# Shaping a minibinder against a Nitrosomonas DUF3293 domain-containing protein

Target sequence: MTLSLISKNLIASYLSTYYQVGIGPDAISLRIDQHSKPLTKLLATLRQSCAAIMSAYNPCSRLASNEANLAAHELLRSYLNHHSYSTIESLNVDPSGKWPPEKSFFVSGLDLNTARSIGQKFNQNAIVWIENEAIPHLVLLR

Starting binder, 77 residues: SQEEFNKMLEGMSKEQLINLALKLLIGSQVESAFKNAKDPDKFSREEWVDNVKSTFSINLDELSEEDIIKIVKIAAQ

Co-folded model of the target and the binder:
């Protein structure tokens, strides 16, 4: 049996995080394990049945410099665009304030295995996975 | 200067740009991980570099030269 490297405190932080998808007045705010009617509408508008929220910030859940995080975010953008995945800018907000906001992407046009693989390539501990029920789920990668 | 740095990048091949981007990205992530590690003496700096490289498997050859230059400029700020 392999024990997870992800601490209980870190998992709790993921569960309490707000995932703000989009910019401006039409942005929607999501939480793990909570149904979202705006998310149902977003998926319908995109004509997609699933999506992921993923970030390149703070790999291994270790706080990195702003420059490193912005470069990794741009690398993730370039990677996703090259593979023709649809992206919407998003922001992961820790309500406790222990973590600065993390830039992320709402990504559609991929399956769960691909989403897990991309998150692992960017040294992330978790991604958010979304299906037609519009309930975001935490998926641990370690 | 920033202008001199930008001109240097314009003179580099894609392979040189990829190698520079990897060095900057890996170095930044290793520095951050090493500073924030609960037990920084558990691994040498070289071992941290190897660990980050082994888990950071993105093929930059697939990306455009323009995107790689953009990434290099951001990482070098």
């Amino acid at each position: 049996m392999t024990l997870s490297l992800i601490s209980k405190n870190l998992i709790a932080s993921y569960l309490s995080t707000y995932y703000q998808v989009g910019i401006g007045p039409d942005a929607i705010s999501l939480r793990i394990d909570q149904h979202s009617k705006p998310l149902t509408k977003l998926l319908a508008t995109l004509r997609q049945s699933c999506a992921a929220i993923m970030s390149a910030y703070n790999p291994c859940s270790r706080l990195a410099s702003n420059e490193a995080n912005l470069a990794a975010h741009e690398l993730l953008r370039s990677y996703l665009n090259h593979h023709s995945y649809s992206t919407i800018e998003s922001l992961n907000v820790d309500p406790s304030g222990k973590w600065p906001p993390e830039k992320s992407f709402f990504v559609s046009g991929l399956d769960l295995n691909t989403a897990r693989s991309i998150g692992q390539k960017f040294n992330q501990n978790a991604i958010v996975w979304i299906e037609n029920e519009a309930i975001p789920h935490l998926v641990l990668l370690r | 200067s920033q202008e001199e740095f930008n001109k240097m990048l314009e003179g580099m091949s894609k392979e040189q740009l990829i190698n520079l981007a990897l060095k900057l990205l890996i170095g930044s992530q290793v520095e951050s991980a090493f500073k924030n590690a609960k037990d920084p003496d558990k691994f040498s700096r070289e071992e941290w570099v190897d660990n980050v490289k082994s888990t950071f498997s993105i093929n930059l050859d697939e990306l455009s030269e323009e995107d790689i230059i953009k990434i290099v400029k951001i990482a070098a700020q």

The site on this DUF3293 protein comprised a helical stretch from E67 to H83, the loop before it, and a patch around F122. In the starting design, binder I58, L60 and I71 gathered around target L75, while binder L25 and I74 met target A71. Binder E62 and D67 hydrogen-bonded to target H83 and S78, respectively, and binder K70 formed a salt bridge with target E74.

All structures, and all judgments of stronger, weaker or unchanged binding, came from computation rather than measurement. Mutations were made only in the binder, and each variant was built on and compared with the best design so far, called the reference.

## 1. L25W, S32A, E62D and I71M

Due to L25W, S32A, E62D and I71M, the predicted interaction was severely undermined. No reliable binding pose emerged. Binder L25 had rested on target A71, and binder I71 on target E74 and L75. Bulky tryptophan or flexible methionine may have fitted poorly there, but the four effects could not be separated.

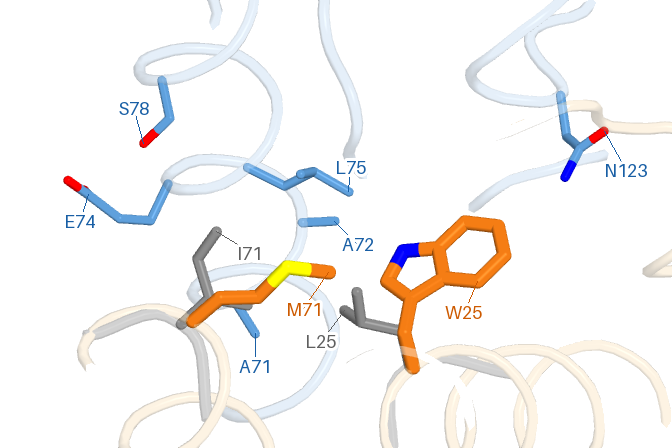
L25W and I71M overlaid on the earlier pose near target A71, E74 and L75, with old side chains gray, new ones orange and target residues blue. Throughout, dashed lines are the polar contacts of just the one model drawn; the text goes by what most predictions agree on, which may be fewer bonds.

## 2. I74E

As a result of I74E, predicted affinity decreased sharply. Binder I74 had lain against target L70, A71 and E74, and the variant could not be placed with confidence. Glutamate probably brought two penalties: the loss of a hydrophobic contact, and a negative charge beside the target's own glutamate.

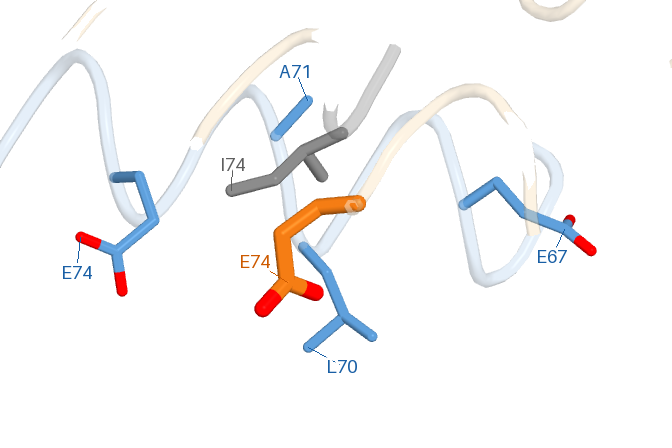
I74E beside target L70, A71 and E74.

## 3. E62R and I71K

Versus the reference, the E62R and I71K variant was predicted to be by far the weaker binder. Its pose was uncertain. Arginine reversed the charge of a side chain that had hydrogen-bonded to target H83, and lysine put a charge where isoleucine had covered target L75. Either could have been responsible.

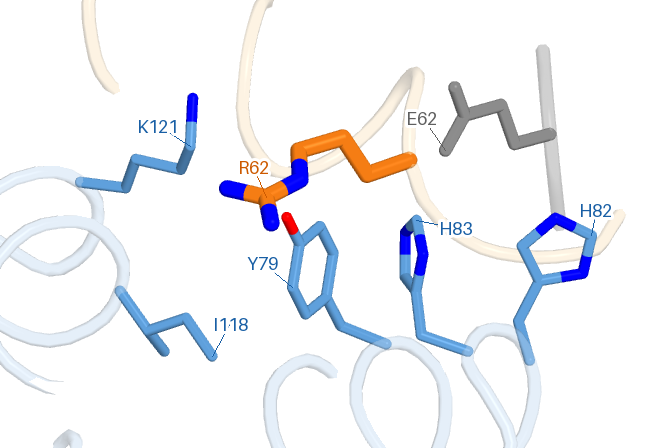
E62R overlaid on the earlier pose near target Y79, H82 and H83.

## 4. W48L

Due to W48L, the modelled interaction was reinforced, and this variant became the reference. Binder W48 had made no consistent target contact, and leucine only grazed target R62. However, the whole binder shifted. Its L25 reached target A68 and its S28 hydrogen-bonded to target S65 and E67, while contacts with target H82 and H83 were lost. Removing the large ring probably helped indirectly, by letting the binder settle differently.

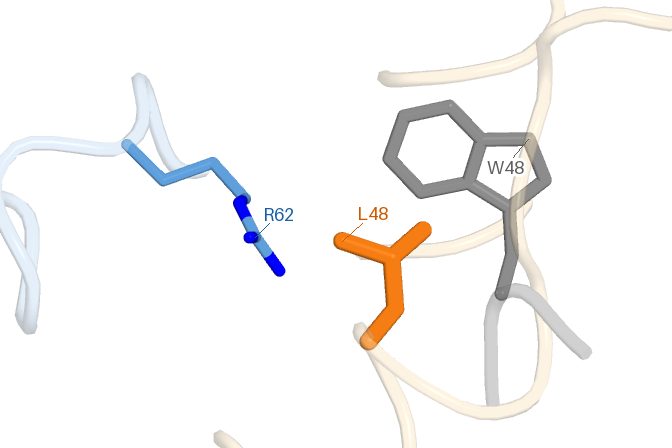
W48L near target R62, with the old binder overlaid on the new pose.

## 5. Q29F, N51E, V52Y and L63V

As a result of Q29F, N51E, V52Y and L63V, predicted affinity increased greatly, and all four were carried forward.

Binder F29 gave up glutamine's hydrogen bonds to target S65 but covered target P59, A64, A68 and A72, small nonpolar residues that leave room for a ring. Binder E51 traded a hydrogen bond to the target backbone for contact with target C60 and a salt bridge with R62. Binder Y52 reached target P59 and hydrogen-bonded to R62, where valine had made no lasting contact. Binder V63 added target Y79 to its neighbours. Fuller engagement of the target loop was a plausible explanation, though no mutation was isolated.

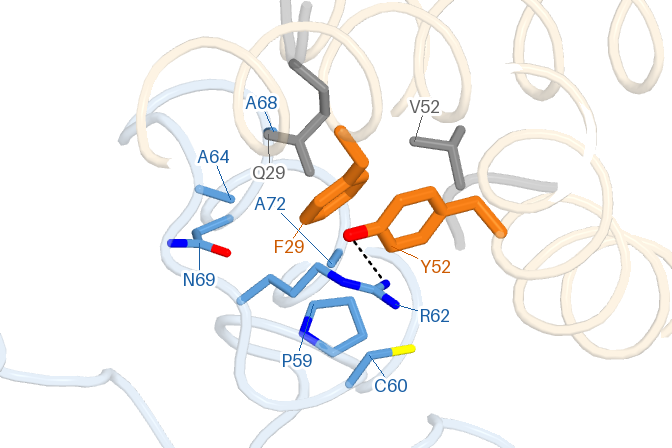
Q29F and V52Y with target P59, R62, A64, A68 and A72.

## 6. F29L

Versus the reference, the F29L variant was expected to be the weaker binder, so phenylalanine stayed. Leucine kept contact with target P59 but lost A64, A68 and A72. Hydrophobicity alone was apparently insufficient, and the side chain also needed to reach across the patch.

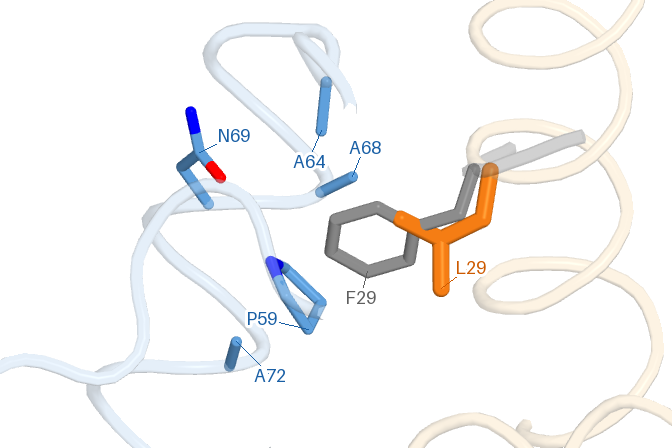
F29L among target P59, A64, A68 and A72.

## 7. N59S and I71Y

Due to N59S and I71Y, the computed interaction was badly undermined, leaving no dependable pose. Binder N59 had touched target L75 and F122 and hydrogen-bonded to the backbone of K121. Serine may have been too short to do the same, or tyrosine too large for the space beside target E74 and L75.

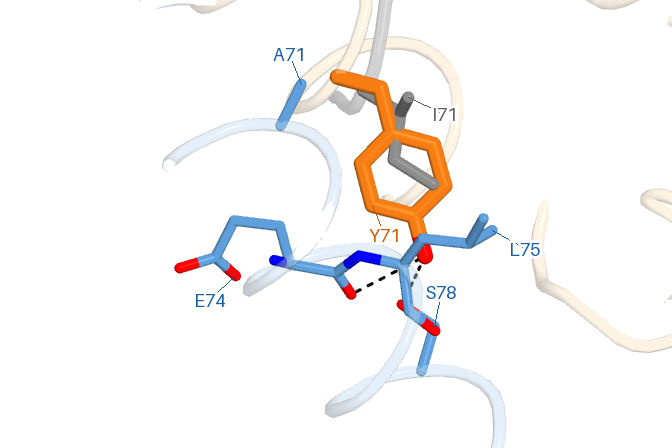
I71Y beside target E74, L75 and S78.

## 8. F43L, T55Q, N59K and E62P

As a result of F43L, T55Q, N59K and E62P, predicted affinity fell steeply. No convincing complex was obtained. Binder T55 and N59 had both contacted target F122, and binder E62 had met target Y79 and H83. All three lay in the binder's third helix, which proline may also have distorted, since it cannot donate a backbone hydrogen bond.

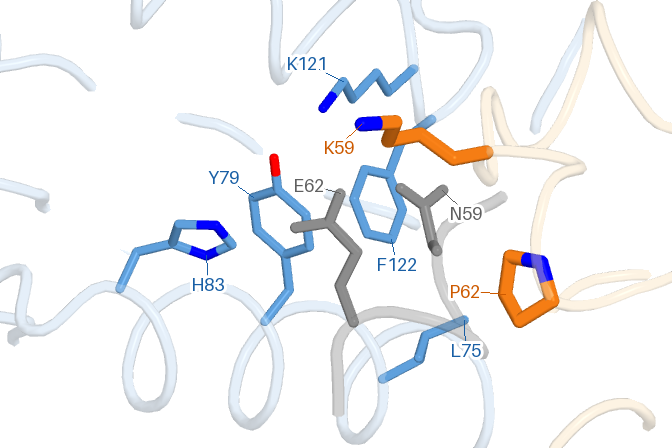
N59K and E62P overlaid on the earlier pose near target Y79, H83, K121 and F122.

## 9. F43K and T55I

Versus the reference, the F43K and T55I variant was predicted to be the stronger binder, and it took over as reference. Binder I55 lay against target F122 and N123, replacing threonine's hydrogen bond with packing. Binder K43 sat near target R62, normally an unfavorable pairing of positive charges, but binder D41 gained a salt bridge to that arginine. The packing, the bridge or both may have outweighed the repulsion.

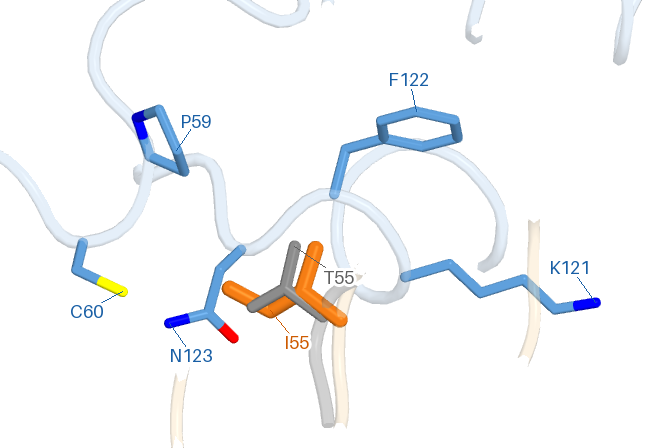
T55I beside target F122 and N123.

## 10. S57V

With S57V, the predicted interaction was essentially undisturbed, and the reference was kept. Neither serine nor valine made a persistent target contact from this position. Binder Y52 gained a contact with target C60, without evident benefit.

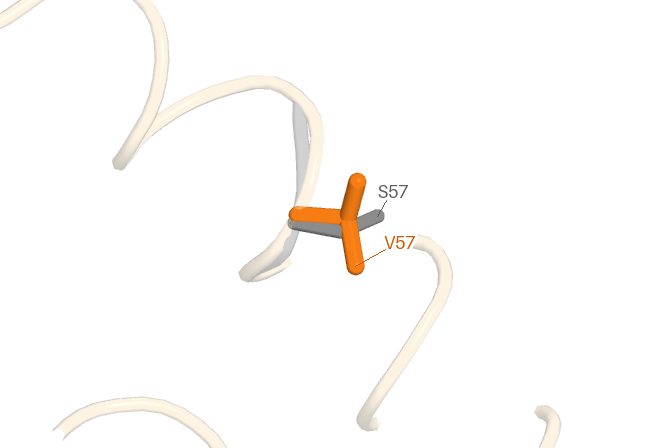
S57V, with no target residue close enough to be drawn.

## 11. E62G and I71R

As a result of E62G and I71R, computed affinity decreased greatly, and the pose was unresolved. Glycine removed the side chain that had met target Y79 and H83 and may have loosened the helix. Arginine, like lysine in variant 3, introduced a long, charged side chain where the target's L75 probably favored a compact, nonpolar one.

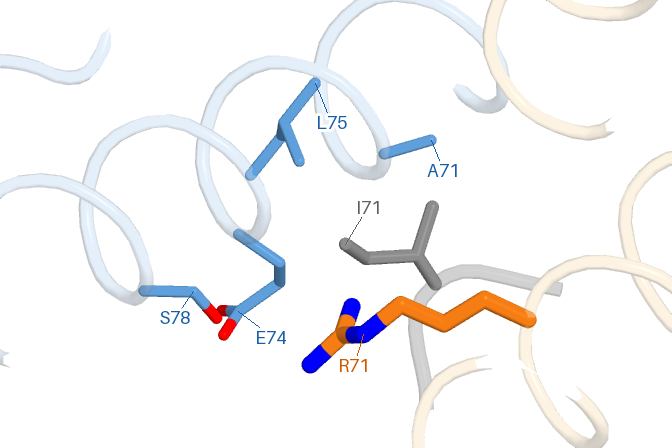
I71R beside target E74, L75 and S78.

## 12. F29D, F56V, I74H and A75L

Versus the reference, the F29D, F56V, I74H and A75L variant was expected to bind far more weakly. It had no trustworthy pose. Binder positions 29 and 74, each already sensitive to a single mutation, received polar side chains facing largely nonpolar surfaces. Binder F56 also lost the ring that had touched target L75, so several causes were plausible.

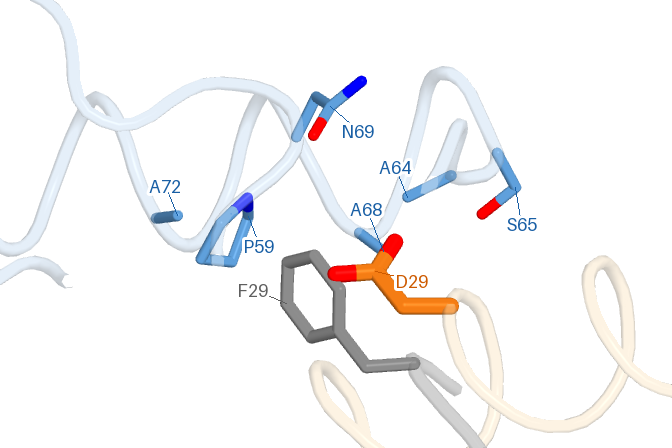
F29D overlaid on the earlier pose near target P59, A64, A68 and A72.

## 13. F29Y and I71V

With F29Y and I71V, the modelled interaction stayed about as strong, and the reference was unchanged. Binder Y29 still covered target P59, A64 and A68, losing A72 but hydrogen-bonding to N69 and the backbone of A68. Those bonds may have offset contacts lost by binder L25 and S28. Binder V71 preserved isoleucine's contacts with target E74 and L75.

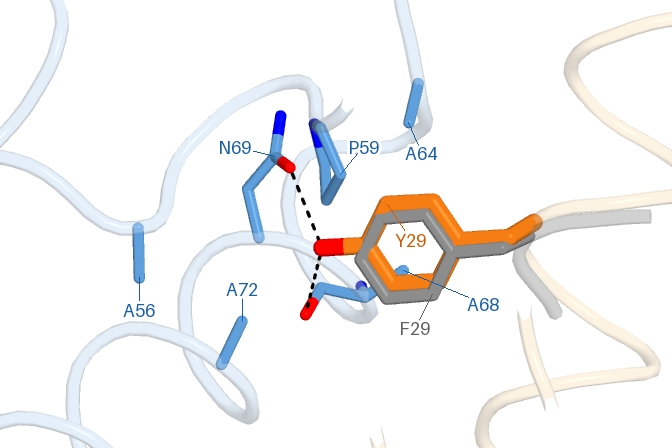
F29Y among target P59, A64, A68 and N69.

## 14. F29M, S32E, L48M and E62A

After F29M, S32E, L48M and E62A, predicted affinity roughly held, and none was adopted. Binder M29 spanned target P59, A64 and A68, as leucine had not. Binder E32 lost a hydrogen bond to the backbone of target S65, while binder M48 settled against target R62. Binder A62 kept only its backbone hydrogen bond to target H82, suggesting that the glutamate side chain was dispensable in this combination.

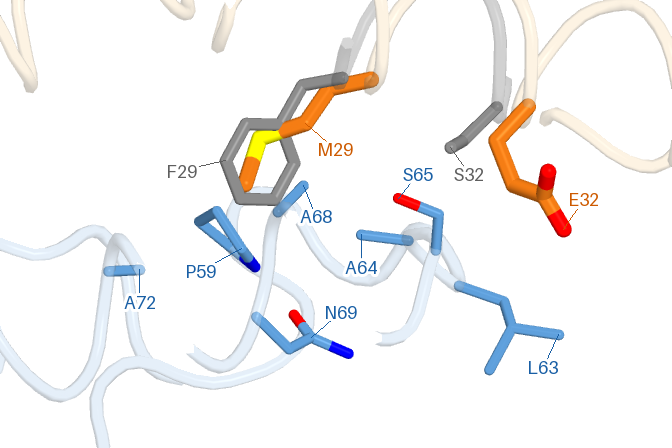
F29M and S32E near target P59, A64, S65 and A68.

## 15. E51N, I55T, E62D and V63L

Versus the reference, the E51N, I55T, E62D and V63L variant was predicted to be the weaker binder. Target R62 lost its salt bridges to binder positions 51 and 41, and target Y79 lost contact with binder positions 62 and 63. Binder T55 regained its hydrogen bond to target N123, which apparently did not make up for these losses.

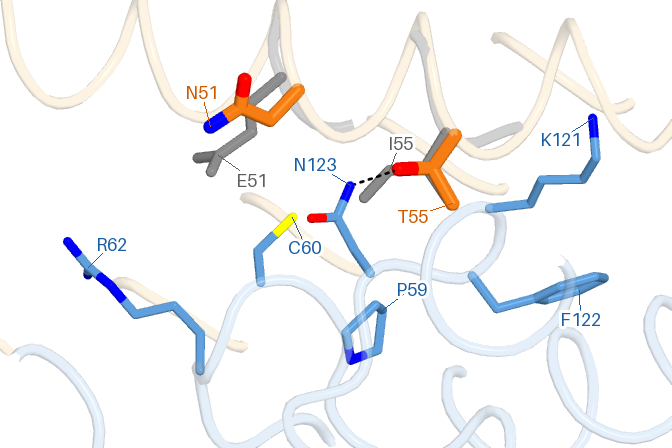
I55T and E51N near target C60, R62, F122 and N123.

## 16. Y52W and I55E

Due to Y52W and I55E, the predicted interaction was strongly undermined. Binder W52 touched target P59 and N123 but lacked tyrosine's hydrogen bond to R62. Binder E55 left target F122 and N123 and merely brushed Q120. A carboxylate probably suited that aromatic neighbourhood poorly, although the tryptophan may have shared the blame.

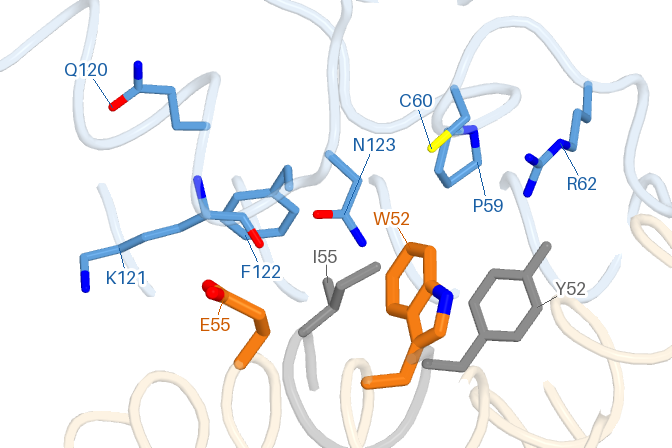
Y52W and I55E near target P59, R62, Q120, F122 and N123.

## 17. L25P, E62D, V63A and Q77I

As a result of L25P, E62D, V63A and Q77I, expected affinity dropped sharply, and no pose could be assigned reliably. Proline may have disrupted the binder's second helix where L25 had met target A71. Alanine was probably also too small to replace valine against target L75, S78 and Y79.

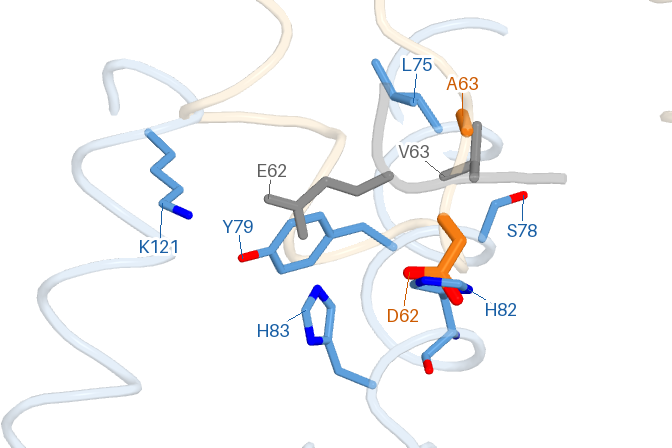
E62D and V63A overlaid on the earlier pose near target L75, S78, Y79 and H83.

## 18. G11K, S28A, N59L and I71V

Versus the reference, the G11K, S28A, N59L and I71V variant was predicted to be the stronger binder, and all four mutations were kept. Binder L59 gave up a hydrogen bond to the target backbone and nestled among target L75, Y79, K121 and F122. Binder A28 and V71 retained their predecessors' contacts, and binder K11 had no stable target partner.

Elsewhere, binder Y52 and K70 gained packing against target C60 and E74, respectively, while binder I55 lost target F122 and binder D67 lost its hydrogen bond to target S78. Leucine's fit in a largely hydrophobic pocket was a likely contributor, but it was not tested alone.

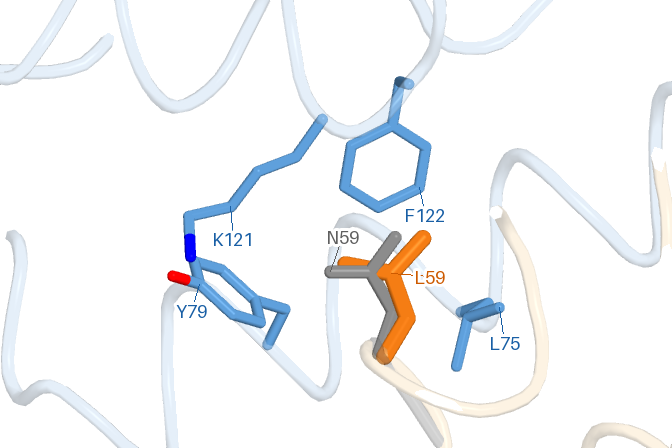
N59L among target L75, Y79, K121 and F122.

## The resulting design

Variant 18 was the best overall, with a confidently modelled interface and far better predicted binding than the start.

Final sequence: SQEEFNKMLEKMSKEQLINLALKLLIGAFVESAFKNAKDPDKKSREELVDEYKSIFSILLDEVSEEDIIKVVKIAAQ

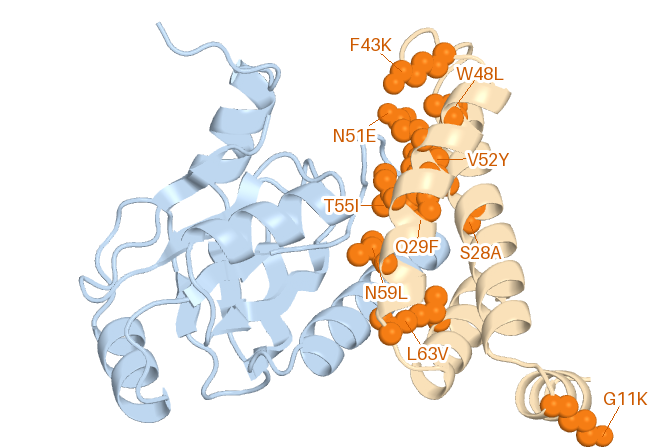
The final complex, with the target pale blue, the binder pale orange and side chains that differ from the start shown as orange spheres.

## What the target wanted from a binder

The predictions favored hydrophobic cover around target L75, supplied by binder F56, L59, L60, V63 and V71, with binder L25 and I74 over target A71. Binder position 71 accepted isoleucine or valine. Position 29 did well with a side chain spanning target P59, A64 and A68: phenylalanine or, alongside other mutations, tyrosine or methionine. Isoleucine at binder position 55 and leucine in place of tryptophan at 48 also featured in the favored designs.

At the target loop, the predictions favored acidic or hydrogen-bonding partners for R62, provided by binder D41, E51 and Y52.

The clearest things to avoid in the binder were glutamate at 74 and leucine at 29, each tested alone. Combined mutations also argued, less directly, against long, bulky or charged residues at 71, acidic residues at 29 or 55, and proline in the interface helices.